The starting design is an antibody Fv that sits across a helix, a strand and the adjoining loops of its target, a type II toxin-antitoxin system HicB family antitoxin from an Acidimicrobiia bacterium. Nothing here is measured: all structures and binding effects are computational predictions.

Target sequence: MSLTPDTKAQPSVSDTHHLTVVRSDRWWAIKADNLPGCHSQAKRRAKIKSTARDAIAMWFDADKSEVGPLVVTFTNQGAPQKKNEPTKPSHNPKP

Starting design: VH: QVQLQESGPGLVAPSQSLSITCTVSGFSLTRYIVNWVRQPPGKGLEWLGMIWRDGDTYYNSALKSRLSISKDNSKSQVFLKMNSLHTDDTARYYCARKQKNSLDYWGQGTTLTVSS VL: DIVLTQSPASLSASVGETVTITCRASGNIYGNLAWYQQKQGKSPQLLVYSASTLADGVPSRFSGSGSGTQYSLKINSLQPEDFGSYYCQHMFANLLTFGGGTKLEIK

Predicted structure:
Amino acid sequence: MSLTPDTKAQPSVSDTHHLTVVRSDRWWAIKADNLPGCHSQAKRRAKIKSTARDAIAMWFDADKSEVGPLVVTFTNQGAPQKKNEPTKPSHNPKP
Amino acid sequence: QVQLQESGPGLVAPSQSLSITCTVSGFSLTRYIVNWVRQPPGKGLEWLGMIWRDGDTYYNSALKSRLSISKDNSKSQVFLKMNSLHTDDTARYYCARKQKNSLDYWGQGTTLTVSS
Amino acid sequence: DIVLTQSPASLSASVGETVTITCRASGNIYGNLAWYQQKQGKSPQLLVYSASTLADGVPSRFSGSGSGTQYSLKINSLQPEDFGSYYCQHMFANLLTFGGGTKLEIK
């Protein structure tokens, strides 16, 4: 079973990246929705965005400072869901 | 032609410190992440840590208090330091280049023996 | 922390047989799994990344598959040069973990 979306558009490191985040046991599991195989995990909720930025940078073989805005959606039991409160799309992580 | 080559002291006494150098060629440390991995004799592979292109480091949590990874981009060298050695640290030590979520090129490794 | 459990720990097979090695993760790793071959006395070599993508130069008799927590490496039509140890590996941005290894012996 492939998790890769069947999309024709090539992603860019500077794009807005949408994250699906799920609480899994003792970790926050993080998936970058349109980047096949771009997954990570964070111990604390406060580290979700920084951890995702690192993972996206690695996926593109780019610097962390090149990664575009992050939009986080928290979900239950692996199903994606949108939450209004956790996103700060006008702020990139500090370089 | 991508190459990584480790060099180290070979034999050290317990409680001493280890310093191993990984010299790379065929790619730039400003563009690639490098990982350190060790393998005790007859046993499996154990990840030690990584150094990112910008110099950020991440370590195996079980060993973090004893490890330090650094690099010199201009000399194409990555350094592994480990303090407070015990005989359990006897292993072959590798450096390896990250590509995607894998390690696509490995050095030949250098053997460290920790013995009185 | 993700733990990778490989099975079997060792196996013997004849040239021409098909073998399958498995790697189970303690939590979902979303296809972020690589396989390495290590011949005795040599450095590991990348075989498969992203669960199913063959690295350059790897013969097509090797294939990887799996999703979620269950992954497999299959070797069709086993050749004498396939003798050695095989490791699975998972990498998050700040963590890397290896499985315990599988030793493949050729009869």

Numbering is sequential along each chain and follows no antibody scheme. Binder residues are marked VH or VL, and unmarked residues belong to the target.

On the target helix, M58 is surrounded by VH I33, VH W52, VH K98, VL M91 and VL A93. Nearby, salt bridges join VH K98 to D61, VH R53 to D63 and VH D56 to K64. VL covers the loop residue G37 and the strand from H39 to Q41.

## Variant 1: CDR-L1 and CDR-L3

VL Y30S/N32H/A93K is expected to be a weaker binder than the starting design, which remains the current lead. Before mutation, VL Y30 rests on H39, VL N32 hydrogen-bonds to the G37 backbone, and VL A93 fits against D54, A55 and M58. Lysine may be too long for the alanine's place, but the variant cannot be positioned reliably, so its contacts are unknown.

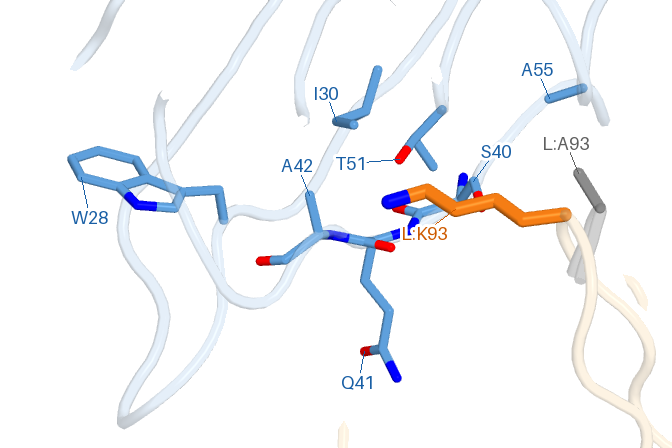
VL A93K is overlaid on the earlier pose near target S40, T51 and A55, with the old side chain gray, the new one orange and target residues blue. Throughout, dashed lines are the polar contacts of just the one model drawn; the text counts only contacts that most of the models share.

## Variant 2: Two aromatic positions

The calculation disfavors VH W52F with VL F92L. In the current lead, VH W52 spans D54, A57, M58 and K64, while VL F92 lies along H39, S40 and Q41. Both replacements are hydrophobic but smaller and may cover less surface, although no dependable pose confirms this.

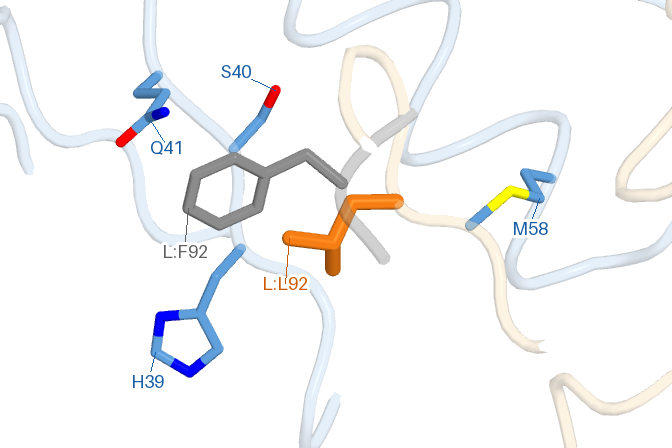
VL F92L is shown with target H39, S40, Q41 and M58.

## Variant 3: CDR-H1 and CDR-H2

Weaker binding is predicted for VH I33V/D56W. Valine shortens a side chain that touches M58, and tryptophan removes the carboxylate that pairs with K64. Either loss could matter, and the new arrangement is uncertain.

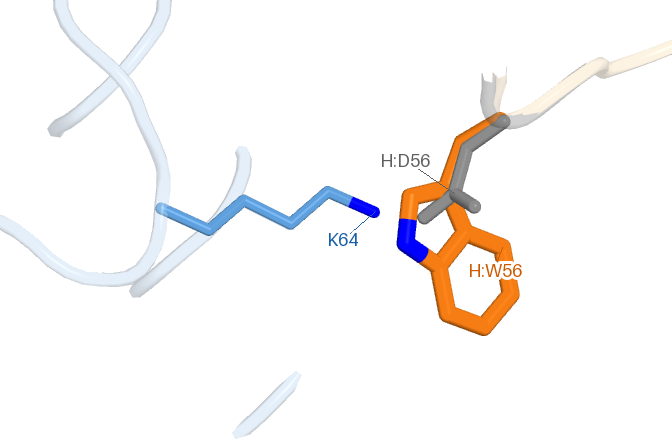
VH D56W is superimposed on the earlier pose beside target K64.

## Variant 4: Two methionines

VH K98M with VL A93M is disfavored by the calculation. VH K98 lies against M58, hydrogen-bonds to its backbone and pairs with D61. Methionine can imitate the lysine's hydrocarbon stem but neither polar interaction, and at VL 93 it adds bulk beside the helix. Without a reliable pose, these explanations remain inferences.

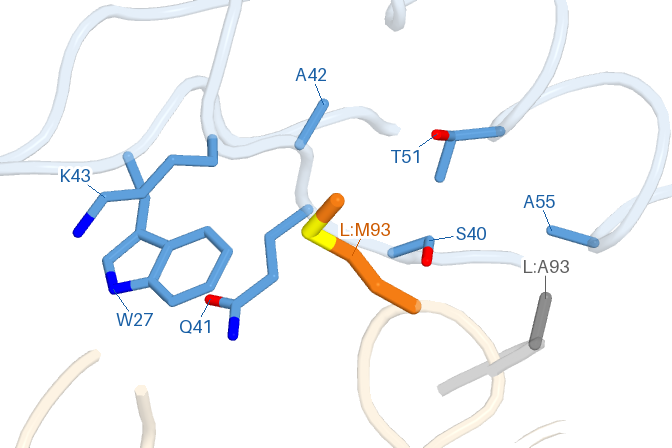
VL A93M is laid onto the earlier pose near target S40, Q41, T51 and A55.

## Variant 5: Within CDR-L1

VL Y30N/L33V is expected to be a stronger binder and becomes the current lead. Where the tyrosine simply rests on H39, VL N30 hydrogen-bonds to it, touches K31 and forms a backbone-to-backbone hydrogen bond with G37. H39 also gains hydrogen bonds with VL H90 and the backbone of VL I29, which now packs against it.

The smaller, polar side chain plausibly lets the loop settle against the target strand. VL 33 has no steady target contact before or after, but it could influence loop shape, so the credit belongs to the pair.

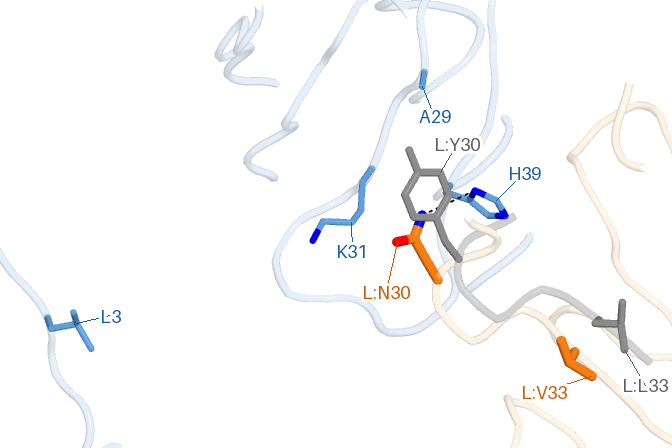
VL Y30N/L33V is shown with target L3, A29, K31 and H39.

## Variant 6: Two tyrosines

VH Q99Y with VL N32Y is strongly disfavored by the calculation relative to the new lead. VH Q99 only grazes D61, whereas VL N32 hydrogen-bonds to the G37 backbone and packs against G37 and H39. A tyrosine is unlikely to reproduce that short amide's geometry, but no trustworthy pose emerges, and either mutation could be responsible.

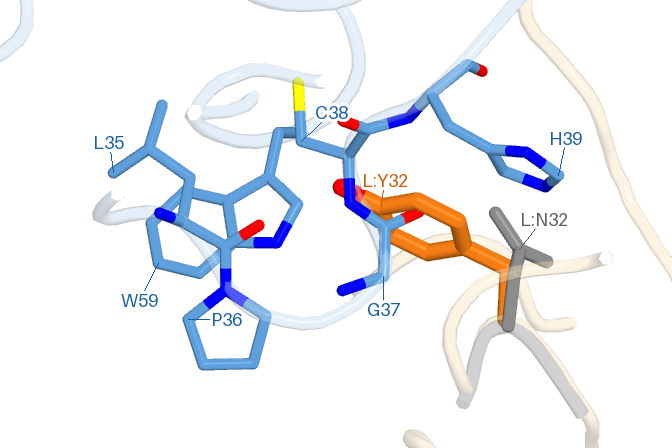
VL N32Y is overlaid on the earlier pose near target P36, G37 and H39.

## Variant 7: Both CDR3 loops

Combining VH Q99Y and VL F92I is expected to give a much weaker binder. Besides enlarging the residue near D61, it replaces the flat ring along H39 to Q41 with a branched side chain. That shape may suit the strand less well, though the variant's contacts are unresolved.

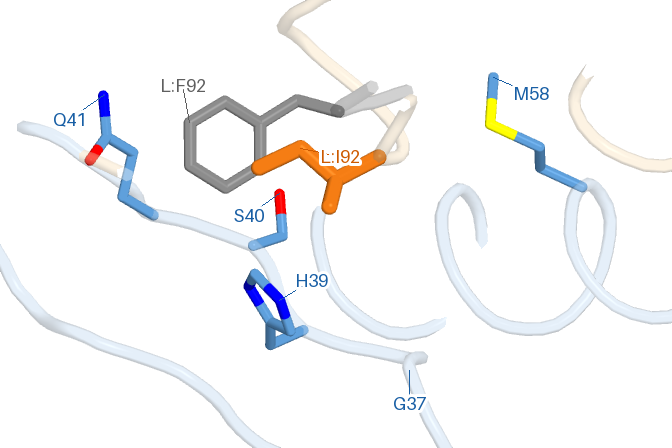
VL F92I appears with target G37, H39, S40, Q41 and M58.

## Variant 8: Beside the acidic loop

The calculation strongly disfavors VH R53S/Q99Y. VH R53 hydrogen-bonds to the backbone of D61 and A62 and forms a salt bridge with D63. Serine lacks that reach and charge, but with VH Q99Y also present and no reliable pose, the outcome cannot be assigned to it.

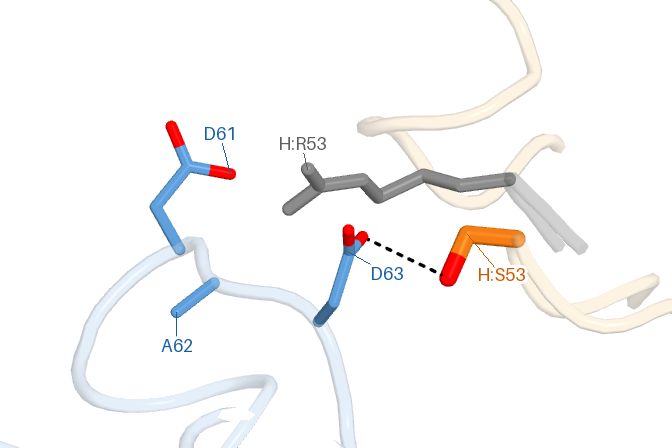
VH R53S is shown beside target D61, A62 and D63.

## Variant 9: Two rings in VL

Much weaker binding is expected from VL N32Y/M91F. The amide that bonds to G37 and a flexible methionine touching M58 both give way to rigid rings. Crowding is a reasonable guess, although the modelled complex is too uncertain to show it.

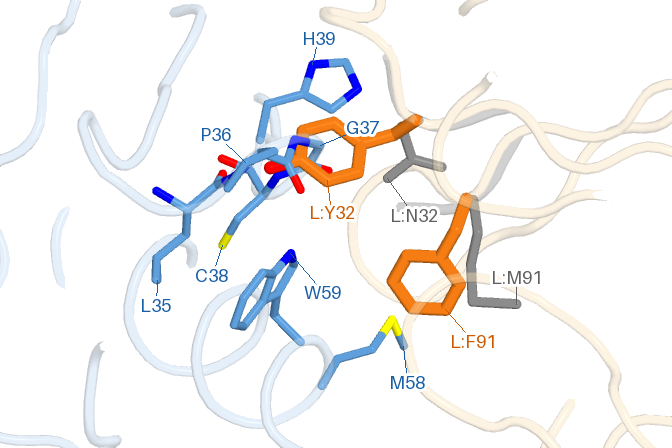
VL N32Y/M91F is superimposed on the earlier pose near target G37, H39, M58 and W59.

## Variant 10: CDR-H2 and CDR-L3

VH W52Y with VL F92L is heavily disfavored by the calculation. In the current lead, the tryptophan covers D54, M58 and K64, and the phenylalanine covers the strand. As in variant 2, shrinking both leaves no convincing pose. Because the two variants share VL F92L, neither shows whether VH 52 alone tolerates a smaller ring.

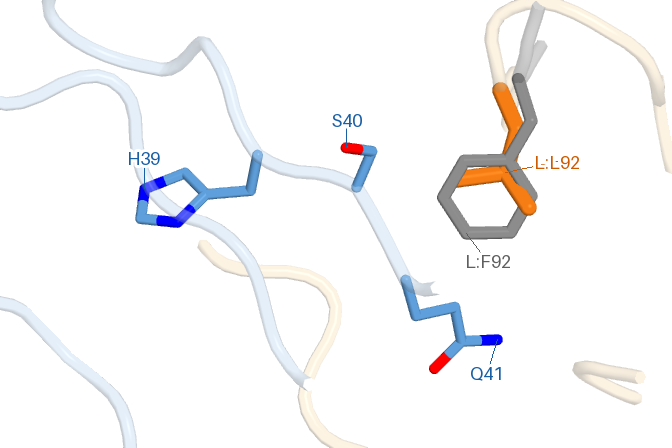
VL F92L is drawn with target H39, S40 and Q41.

## Variant 11: VL positions 32 and 93

VL N32Y/A93I is expected to be a far weaker binder. VL A93 touches target D54 in the current lead, and isoleucine may need more room than the helix allows. The amide facing G37 is also removed, and no reliable structure distinguishes the two effects.

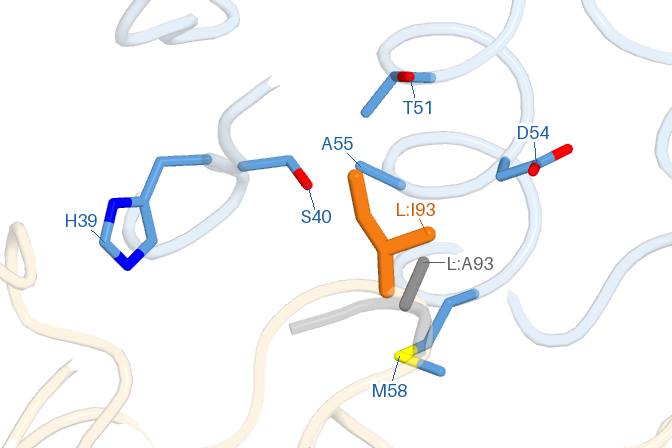
VL A93I is laid onto the earlier pose near target S40, D54, A55 and M58.

## Variant 12: Both CDR1 loops

The calculation weighs heavily against VH I33R with VL N32Y. VH I33 makes only slight contact with M58 in the current lead, and arginine would bring a long, charged group to that nonpolar neighbor. The pose is uncertain, and the recurring change opposite G37 could equally explain the result.

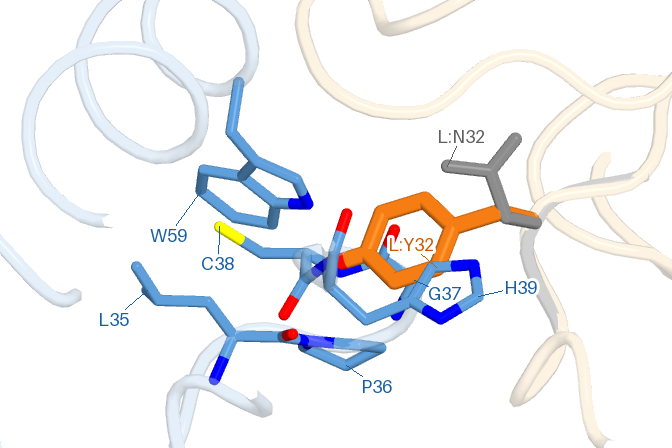
VL N32Y is overlaid on the earlier pose beside target G37, H39 and W59.

## Variant 13: All three VH loops

For VH I33R/R53S/Q99Y, the prediction is much weaker binding. The mutations alter light contacts with M58 and D61 and remove the salt bridge to D63, leaving no dependable pose. Each has already appeared in a disfavored combination, so this variant says little about any one of them.

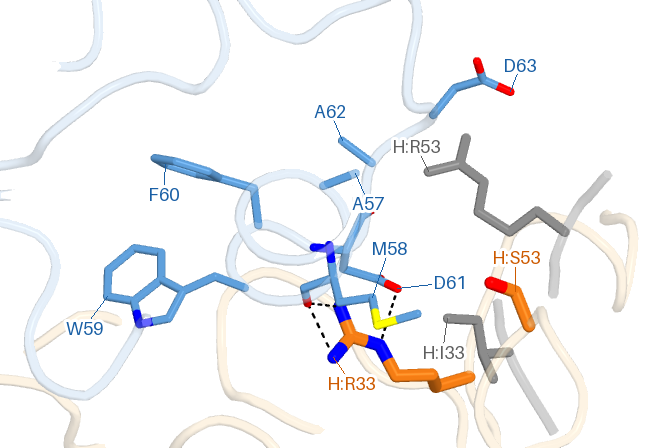
VH I33R/R53S is shown with target residues A57 through D63.

## Variant 14: Charges in CDR-H2

VH R53Y/D56V is strongly disfavored by the calculation. Neutral side chains replace the salt-bridge partners of both D63 and K64. Tyrosine and valine probably complement this charged patch poorly, though their placement cannot be established.

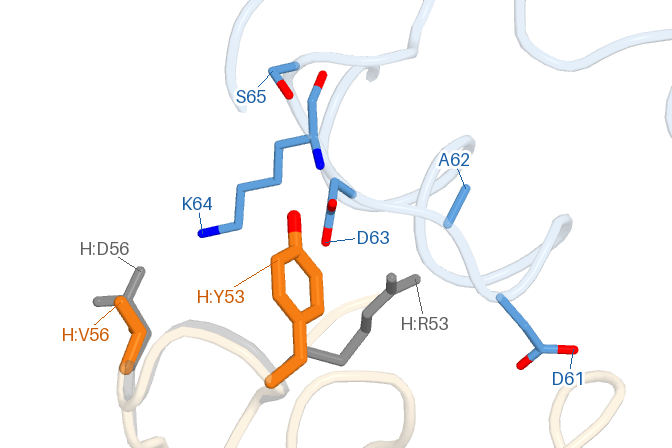
VH R53Y/D56V is superimposed on the earlier pose near target D61, D63 and K64.

## Variant 15: Within CDR-H3

VH N101L is expected to be a much stronger binder and is carried forward into the current lead. The asparagine hydrogen-bonds to the G37 backbone, whereas leucine packs against G37, M58 and W59.

As the only mutation, it accounts for the gain. The likely reason is that methionine and tropanoid-free nonpolar surface of this kind rewards burial: a leucine shields M58 and W59 from water, while an asparagine must shed its own water to make one hydrogen bond.

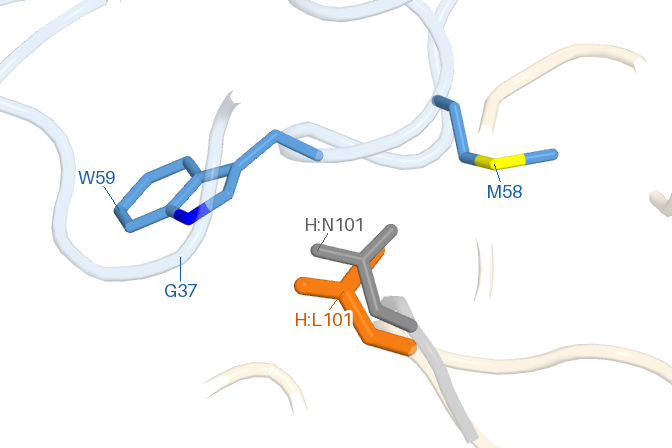
VH N101L is shown with target G37, M58 and W59.

## Variant 16: CDR-H2 and CDR-L1

The calculation strongly disfavors VH Y58I with VL I29V/N32Q, and the current lead is retained. VL Q32 still touches G37 but loses the asparagine's hydrogen bond and its contact with H39. VL V29 exchanges packing on H39 for a backbone hydrogen bond, and VH I58 loses the tyrosine's light contact with D54 and K64.

Elsewhere, VL N30 loses its bond to G37 and its contact with K31, and VH L101 leaves G37, although VL A93 gains A55. Glutamine's extra methylene may disturb the fit around G37, but the three mutations are not separated.

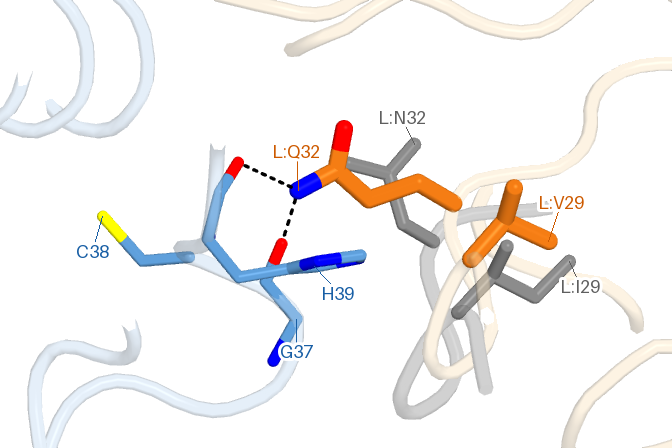
VL I29V/N32Q appears with target G37, C38 and H39.

## Variant 17: Within CDR-H2

VH M50I/R53S/D54N is favored by the calculation and becomes the current lead. VH S53 hydrogen-bonds to D63, replacing the arginine's salt bridge and its contacts with D61 and A62. VH I50 touches M58 less than the methionine does, and VH 54 only grazes K64 in either form.

Elsewhere, VH I33 packs against M58, VH Y58 hydrogen-bonds to target D54, and the framework residue VL D1 bonds to Q41. Packing is lost between VH L101 and G37, VL N30 and K31, and VL H90 and H39. This mixed exchange suggests a small repositioning but does not clearly explain the gain. It does show that VH R53S, present in two disfavored variants, can be accommodated in another setting.

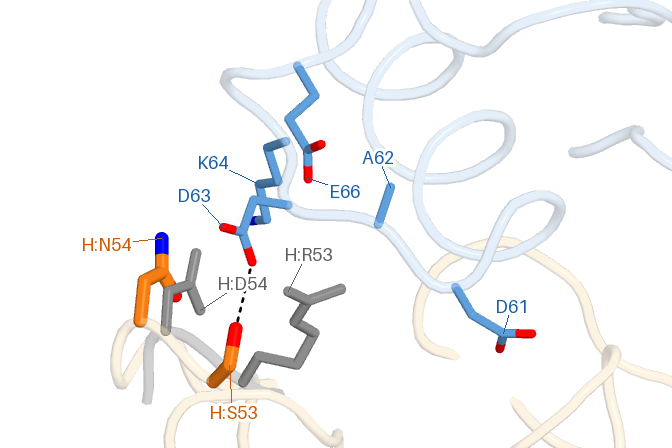
VH R53S/D54N is shown with target D61, A62, D63 and K64.

## The final design

Variant 17 is the best design overall and is expected to be a much stronger binder than the start. It carries VH M50I/R53S/D54N/N101L and VL Y30N/L33V.

Final sequence: VH: QVQLQESGPGLVAPSQSLSITCTVSGFSLTRYIVNWVRQPPGKGLEWLGIIWSNGDTYYNSALKSRLSISKDNSKSQVFLKMNSLHTDDTARYYCARKQKLSLDYWGQGTTLTVSS VL: DIVLTQSPASLSASVGETVTITCRASGNINGNVAWYQQKQGKSPQLLVYSASTLADGVPSRFSGSGSGTQYSLKINSLQPEDFGSYYCQHMFANLLTFGGGTKLEIK

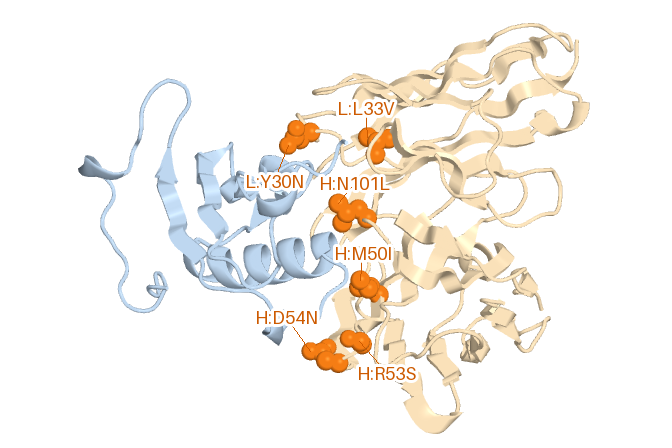
The final complex shows the target in pale blue and the binder in pale orange, with side chains that differ from the start as orange spheres.

The predictions favor a nonpolar enclosure for target M58 and W59. Leucine at VH 101 has the clearest support, with VH I33, VH W52 and VL M91 also surrounding M58. Around G37 and H39, they favor compact hydrogen-bonding residues, with asparagines at VL 30 and VL 32. The preferred designs also keep an aromatic VL F92 along the strand and a small VL A93 against the helix.

At the charged patch, the favored pattern pairs VH K98 with D61 and VH D56 with K64, while VH Y58 hydrogen-bonds to D54 and K64. A small hydroxyl side chain at VH 53 can serve D63.

The calculation disfavors combinations that enlarge VL 32 or VL 93, shrink the aromatic contacts at VH 52 and VL 92, remove the charge at VH 56 or VH 98, or introduce VH I33R or VH Q99Y. These changes all occur alongside other mutations, so each is a caution whose individual cost remains unknown.